# Design review: a nanobody against acetone carboxylase

The target is acetone carboxylase from Actinomycetes, possibly a single domain of it.

Target sequence: MTELICSAKGCRSAADWALRWNNPRLHTPDRRKTWLACDSHRQHLEHFLGARSFLRETIPVADLTADD

Starting nanobody, numbered sequentially along the chain: QVQLVESGGGLVQAGGSLRLSCAASGYTDDIDYDGWYRQAPGKERELVAGIDLFIGILYYADSVKGRFTISRDNAKNTVYLQMNSLKPEDTAVYYCAATYLYHSGEAYWGQGTQVTVSS

The two are predicted to dock like this:
Amino acid sequence: MTELICSAKGCRSAADWALRWNNPRLHTPDRRKTWLACDSHRQHLEHFLGARSFLRETIPVADLTADD
Amino acid sequence: QVQLVESGGGLVQAGGSLRLSCAASGYTDDIDYDGWYRQAPGKERELVAGIDLFIGILYYADSVKGRFTISRDNAKNTVYLQMNSLKPEDTAVYYCAATYLYHSGEAYWGQGTQVTVSS
């Protein structure tokens, strides 16, 4: 099983959230990239993606195993 | 700021192999590698092989599936594209792309490396 660790710089906490995002200048509309966040860093990482409207959804990491 | 440098391109006969490298330098601790793209003359840039780094998922264009492999060497801050069973239609300039944590997910590109596959 892959360990899912918060993407914030220097953080080694387990991630609780997956931030699914898309940059239309780089990605096709159906592609999703994922940043991972613990509870402490969720809002900070959402802020960076949300400022340019790249954030598409924030879901629990348990939901990442669906099939995509 | 990060700098991405592609290398490993060249001229190769059909059926041959090449290994491309994308080395990152400068401010690399926050890099989120995206994958490899290519652009042939007169065509739009297309994704060849992608990586979703933090969840460890890889994906490939149908035209290269089974022939190309993307990988990463964490110790060297380098992403690779192993290209086997090359065909003339693989001829293109190959680019790596990354995004930058804490800055919005905007793209950073290398300058590209030419791959030419002859019959």

All structures and binding changes here are computed predictions for each variant, not measurements.

## Step 1: D30N, L53F, I57H

Binder D30 in CDR1 grazes target K9, while L53 and I57 in CDR2 have no lasting contact. The predicted effect of these swaps on binding is positive, and the variant becomes the parent sequence.

H57 rests against target D68 and hydrogen-bonds to its backbone. N30 brushes target F48, F53 stays free, and binder D34 loses its salt bridge to target K33. Histidine's hydrogen bond, which an isoleucine side chain cannot make, is a plausible source of the gain, though no swap is tested alone.

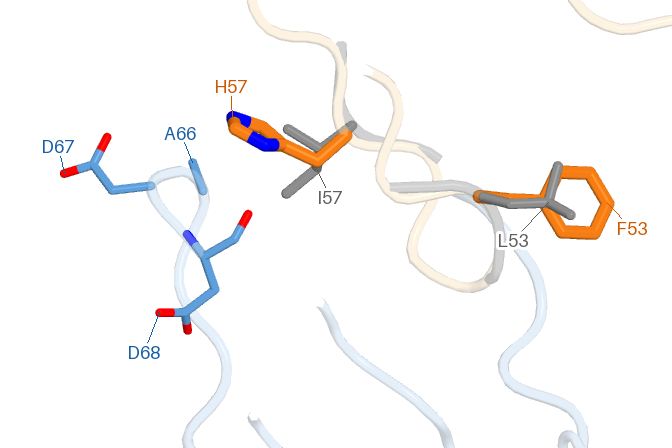
I57H and L53F with target A66, D67 and D68; old side chains are gray, new ones orange and target residues blue. The close-ups each come from a single predicted structure, whose polar contacts are dashed; some don't hold up in repeat predictions, and the text doesn't count them.

## Step 2: G56Y, G105K, A107W

Binder G56 in CDR2 skims target T2. In CDR3, G105 makes a backbone hydrogen bond to target R25, and A107 lies against target R25 and L26. On assessment, the variant is predicted to fall far short of the parent sequence.

No reliable pose emerges. Three small residues become large, so crowding is likely, and lysine may also be repelled by target R25.

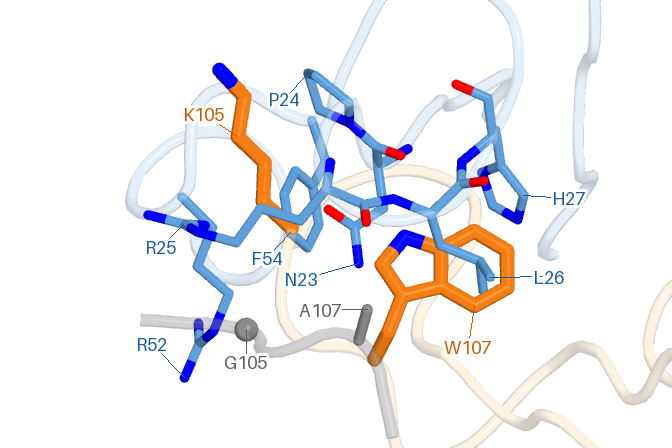
G105K and A107W laid onto the parent's pose, with target N23, R25 and L26.

## Step 3: D32L, D34W, F54Y

Binder D32 salt-bridges target K33, hydrogen-bonds to W35 and touches W21. Binder D34 salt-bridges target R31 and also engages L26 and H27, while binder F54 covers target S7, W35 and L36. Calculations indicate that these swaps strongly disfavor complex formation.

The binder cannot be placed with confidence. Removing two carboxylates that face basic residues is a likely cost, and the effect of F54Y cannot be separated from it.

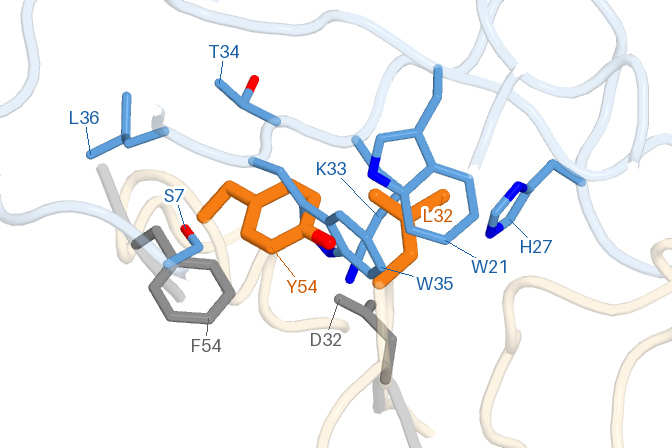
F54Y and D32L laid onto the parent's pose, with target K33, W35 and L36.

## Step 4: A97S, T99V, L101Q

In CDR3, A97 touches target L26, T99 touches target W21 and hydrogen-bonds to N23, and L101 sits against target W35, F48 and F54. Predicted affinity decreases relative to the parent sequence.

The pose shifts. S97 and Q101 find no stable partner, and V99 keeps only target W21. New contacts elsewhere, including binder I55 with target L64, do not compensate. Polar side chains probably suit these hydrophobic surfaces poorly, and valine lacks threonine's hydrogen-bonding hydroxyl.

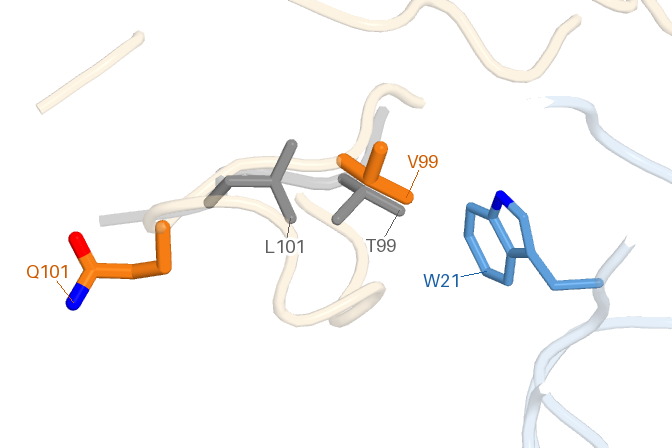
L101Q and T99V with target W21, the parent laid onto the new pose.

## Step 5: F54I, T99L, E106K

Binder F54 lies on target S7, W35 and L36, binder T99 meets target W21 and N23, and binder E106 salt-bridges target R25. This variant is modelled as a much weaker binder than the parent sequence.

Its placement is uncertain. Reversing the charge opposite target R25 could turn attraction into repulsion, compounding the loss of an aromatic ring and a hydroxyl.

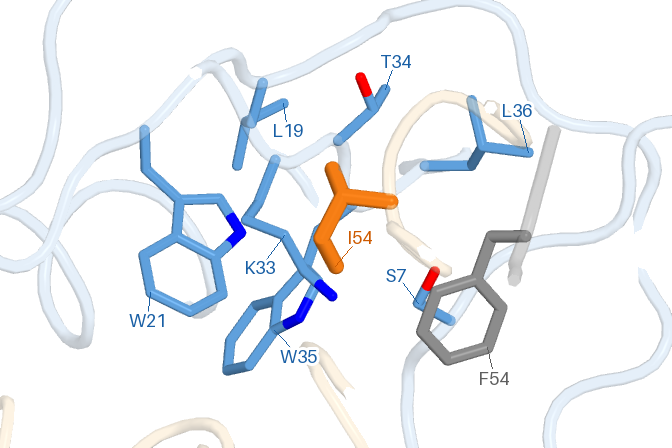
F54I laid onto the parent's pose, with target S7, W35 and L36.

## Step 6: D32Y, T99L

Binder D32 bonds to target K33 and W35, binder T99 bonds to target N23, and both touch target W21. The computed effect on binding is strongly negative.

Both new residues still touch target W21, and Y32 keeps a hydrogen bond to target W35. However, position 32 loses its salt bridge and position 99 its bond to target N23. Extra hydrophobic bulk seems a poor substitute for these polar links.

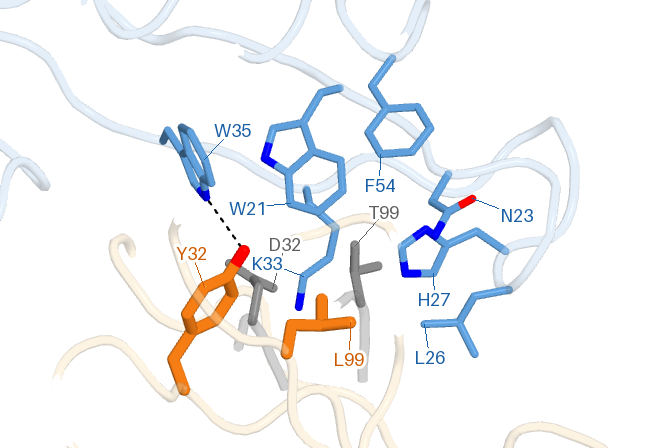
T99L and D32Y with target W21, N23, K33 and W35.

## Step 7: D52N, F54I

Binder D52 rests on target K33 and T34, hydrogen-bonding to the latter's side chain and backbone. Binder F54 contacts target S7, W35 and L36. Assessed in the model, the variant underperforms the parent sequence.

N52 bonds to the backbone of target R32 and T34 but misses the T34 side chain, and I54 no longer reaches target S7. Aspartate is probably the better acceptor for the threonine hydroxyl, and phenylalanine covers more surface than isoleucine.

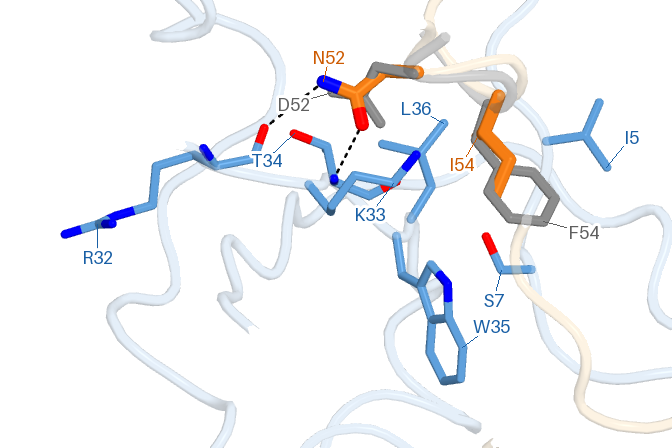
F54I and D52N with target S7, R32, T34 and W35.

## Step 8: G50E, D52T

Binder G50 makes only glancing contact with target R31, while binder D52 holds target K33 and T34. Calculations indicate that this pair heavily disfavors complex formation.

There is no dependable pose. Although glutamate could pair with arginine, the space around the glycine may not admit it, and threonine may not reproduce aspartate's hydrogen bonds.

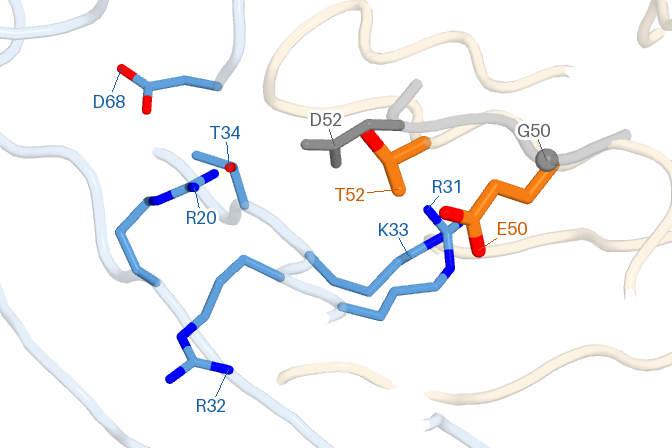
D52T and G50E laid onto the parent's pose, with target R31, K33 and T34.

## Step 9: G50E, F54L

Binder G50 again starts at the edge of target R31, and binder F54 on target S7, W35 and L36. Expected affinity drops sharply against the parent sequence.

The model settles on no clear arrangement. G50E is common to this loss and the last, which casts suspicion on it, but each variant also alters an established CDR2 contact.

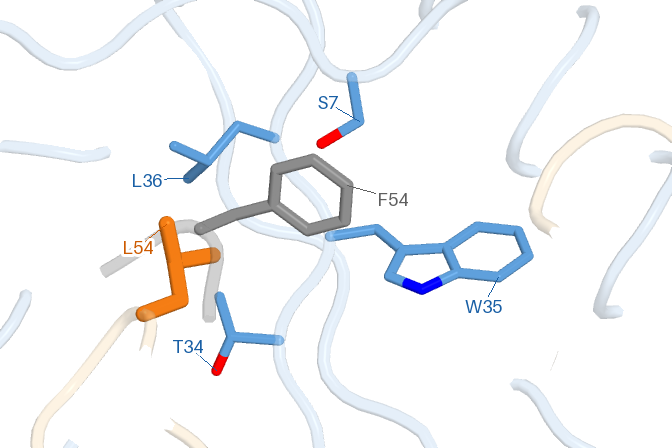
F54L with target S7, T34, W35 and L36.

## Step 10: D32W, I51W

Both binder residues hold target K33, D32 by a salt bridge and I51 by a backbone hydrogen bond. D32 also contacts target W21 and W35. The variant is predicted to be a far weaker binder than the parent sequence.

No trustworthy pose results. The swaps remove a charge, and two indole rings may prevent the close approach that backbone bonding needs.

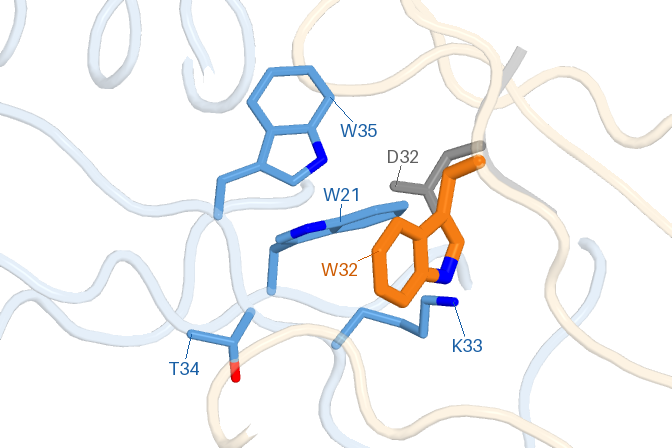
D32W laid onto the parent's pose, with target W21, K33 and W35.

## Step 11: D52N, F54I, T99L

Binder D52 and F54 lie along the target strand from K33 to L36, and binder T99 engages target W21 and N23. The modelled effect on binding is severely negative.

The pose is unresolved. This is the step 7 variant plus T99L, so leucine accounts for the further decline in this background, perhaps through its bulk or the lost hydrogen bond seen in step 6.

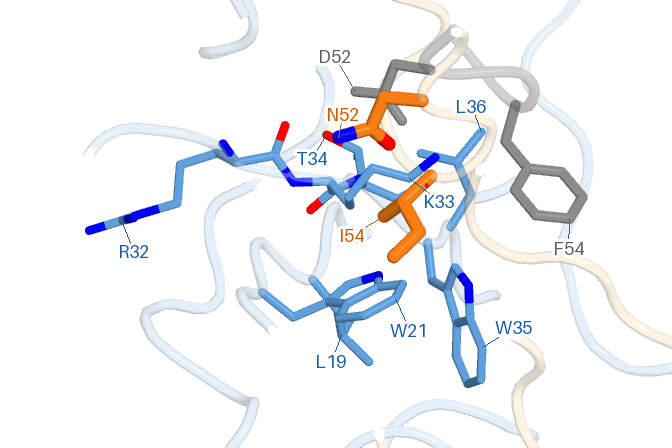
F54I and D52N laid onto the parent's pose, with target K33, T34, W35 and L36.

## Step 12: I55L, S104R

Binder I55 nestles against target T34, L36 and D68, and binder S104 has a backbone hydrogen bond to target R25. On assessment, the variant is predicted to underperform the parent sequence.

L55 holds no consistent contact, and binder D52 loses its bond to the side chain of target T34. R104 keeps the backbone bond but brings a positive charge close to target R25. Both altered branching and repulsion may contribute.

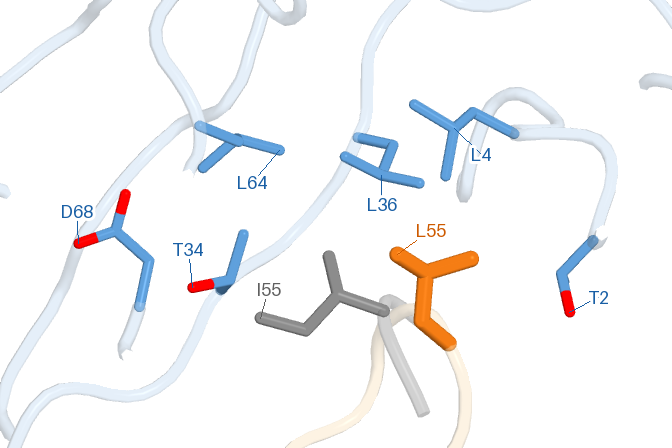
I55L with target T34, L36 and D68.

## Step 13: I55W, G105L

Binder I55 contacts target T34, L36 and D68, while binder G105 has a backbone hydrogen bond to target R25. Calculations indicate that these swaps disfavor complex formation.

W55 touches target T34, L64 and T65 but leaves L36. L105 reaches target W21, W35, F48 and F54, with a backbone bond to N23. The added packing does not explain the decline. Losses elsewhere might, including the salt bridge from binder D29 to target K9.

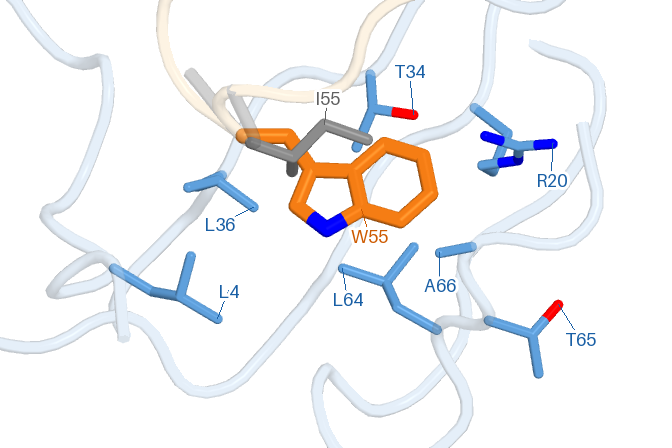
I55W with target T34, L36, L64 and T65.

## Step 14: I51W, S104Y

Binder I51 and S104 make backbone hydrogen bonds to target K33 and R25, respectively. Computed affinity decreases steeply relative to the parent sequence.

Y104 retains its bond, but W51 bonds to target R31 instead of K33. Binder D34 and D52 lose backbone hydrogen bonds with target R31 and T34. This suggests that tryptophan disturbs the pairing along the target strand.

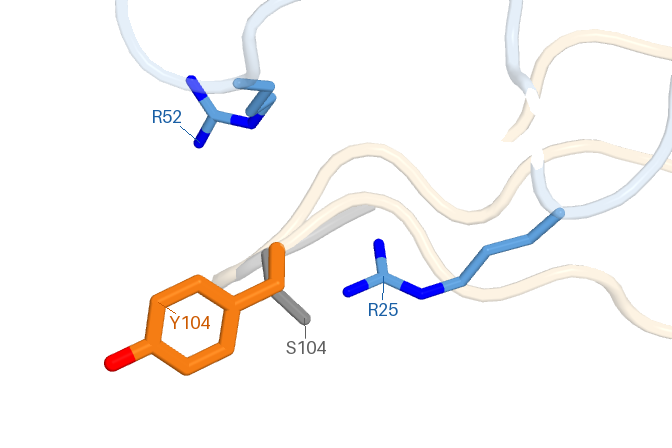
S104Y with target R25 and R52.

## Step 15: Y33F, S104Y

Binder Y33 makes a backbone hydrogen bond to target K33, as binder S104 does to target R25. This variant is predicted to be a stronger binder than the parent sequence, and replaces it.

F33 keeps the backbone bond, which needs no hydroxyl. Y104 now lies against F48, A51 and R52 on the target helix. Binder D34 regains its salt bridge to target K33, though binder D29 loses its bridge to target K9. The helix packing plausibly helps, but Y33F may contribute too. Since S104Y is accommodated here, I51W is the likelier problem in step 14.

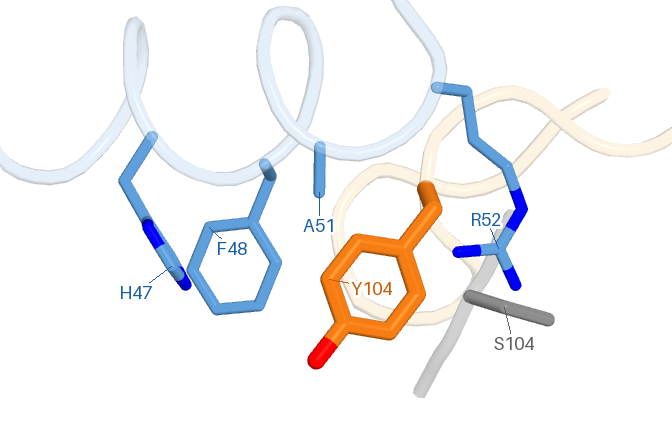
S104Y with target F48, A51 and R52, the earlier binder laid onto the new pose.

## Step 16: Y59K, L101M

Binder Y59 lightly touches target R31, R32 and D68, and binder L101 now sits against target W35, L45 and F48. The predicted effect on binding is positive, and both swaps enter the parent sequence.

K59 only brushes target R31. M101 rests on target S7 and W35, and binder Y102 gains contact with target H44. Flexible methionine may let CDR3 settle better, but the contacts offer no clear explanation.

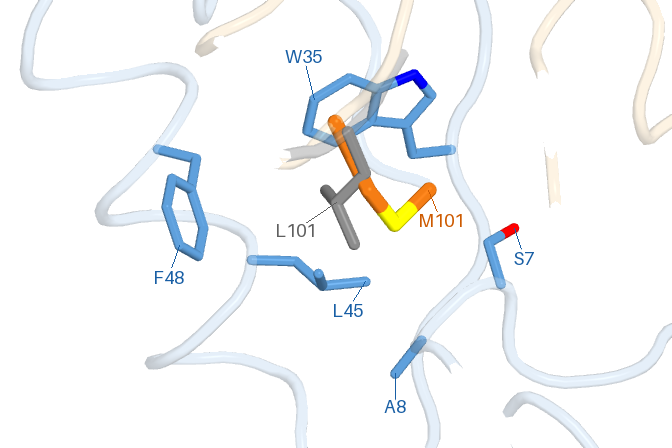
L101M with target S7, W35, L45 and F48.

## Step 17: D34M, H57T

Binder D34 salt-bridges target R31 and K33, hydrogen-bonds to H27 and touches L26. Binder H57 lies on target A66 and D68, bonding to the latter's backbone. Assessed in the model, the variant greatly underperforms the parent sequence.

No convincing pose remains. Methionine cannot replace the aspartate's charged network, a likely cause that echoes step 3, although shortening H57 may also matter.

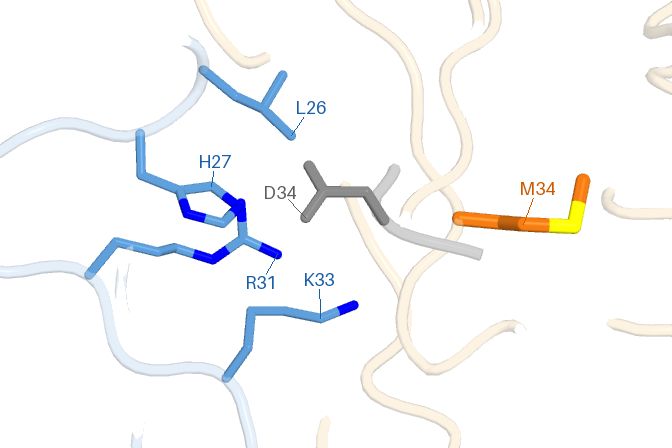
D34M laid onto the parent's pose, with target L26, H27, R31 and K33.

## The resulting design

The best design comes from step 16 and carries D30N, Y33F, L53F, I57H, Y59K, L101M and S104Y. It is predicted to bind far better than the starting nanobody, with a confidently modelled interface.

Final sequence: QVQLVESGGGLVQAGGSLRLSCAASGYTDNIDFDGWYRQAPGKERELVAGIDFFIGHLKYADSVKGRFTISRDNAKNTVYLQMNSLKPEDTAVYYCAATYMYHYGEAYWGQGTQVTVSS

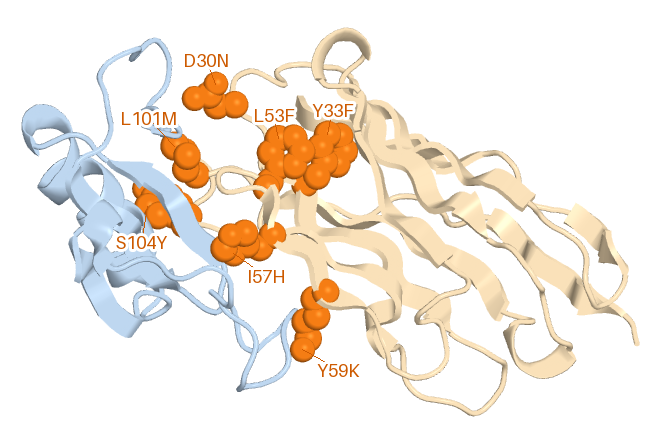
The whole final complex, with the target pale blue, the binder pale orange and side chains that differ from the start as orange spheres.

## What this target wants

The predictions favor a binder that pairs closely with target R31 through L36, although the swaps come in groups and individual preferences remain inferences. Aspartates suit binder positions 32, 34 and 52, where they meet target K33, R31 and R20 and supply hydrogen bonds. Binder positions 33 and 51 add backbone bonds, with phenylalanine and isoleucine as suitable side chains.

Around that core, the favored binder keeps F54 on target W35 and L36, beta-branched I55 on target T34 and L36, and H57 near target D68. In CDR3 it has a compact threonine at 99 beside target W21, a hydrophobic residue such as methionine at 101, and tyrosines at 102 and 104 against the target helix. Acidic binder E106 pairs with target R25 and R52, while binder Y37, A107 and W109 surround target L26.

The predictions argue against replacing those acidic residues, adding positive charge near target R25, or putting leucine at binder position 99. They also disfavor every tested variant that changes binder F54 or I55, or enlarges binder G50, I51, G105 or A107.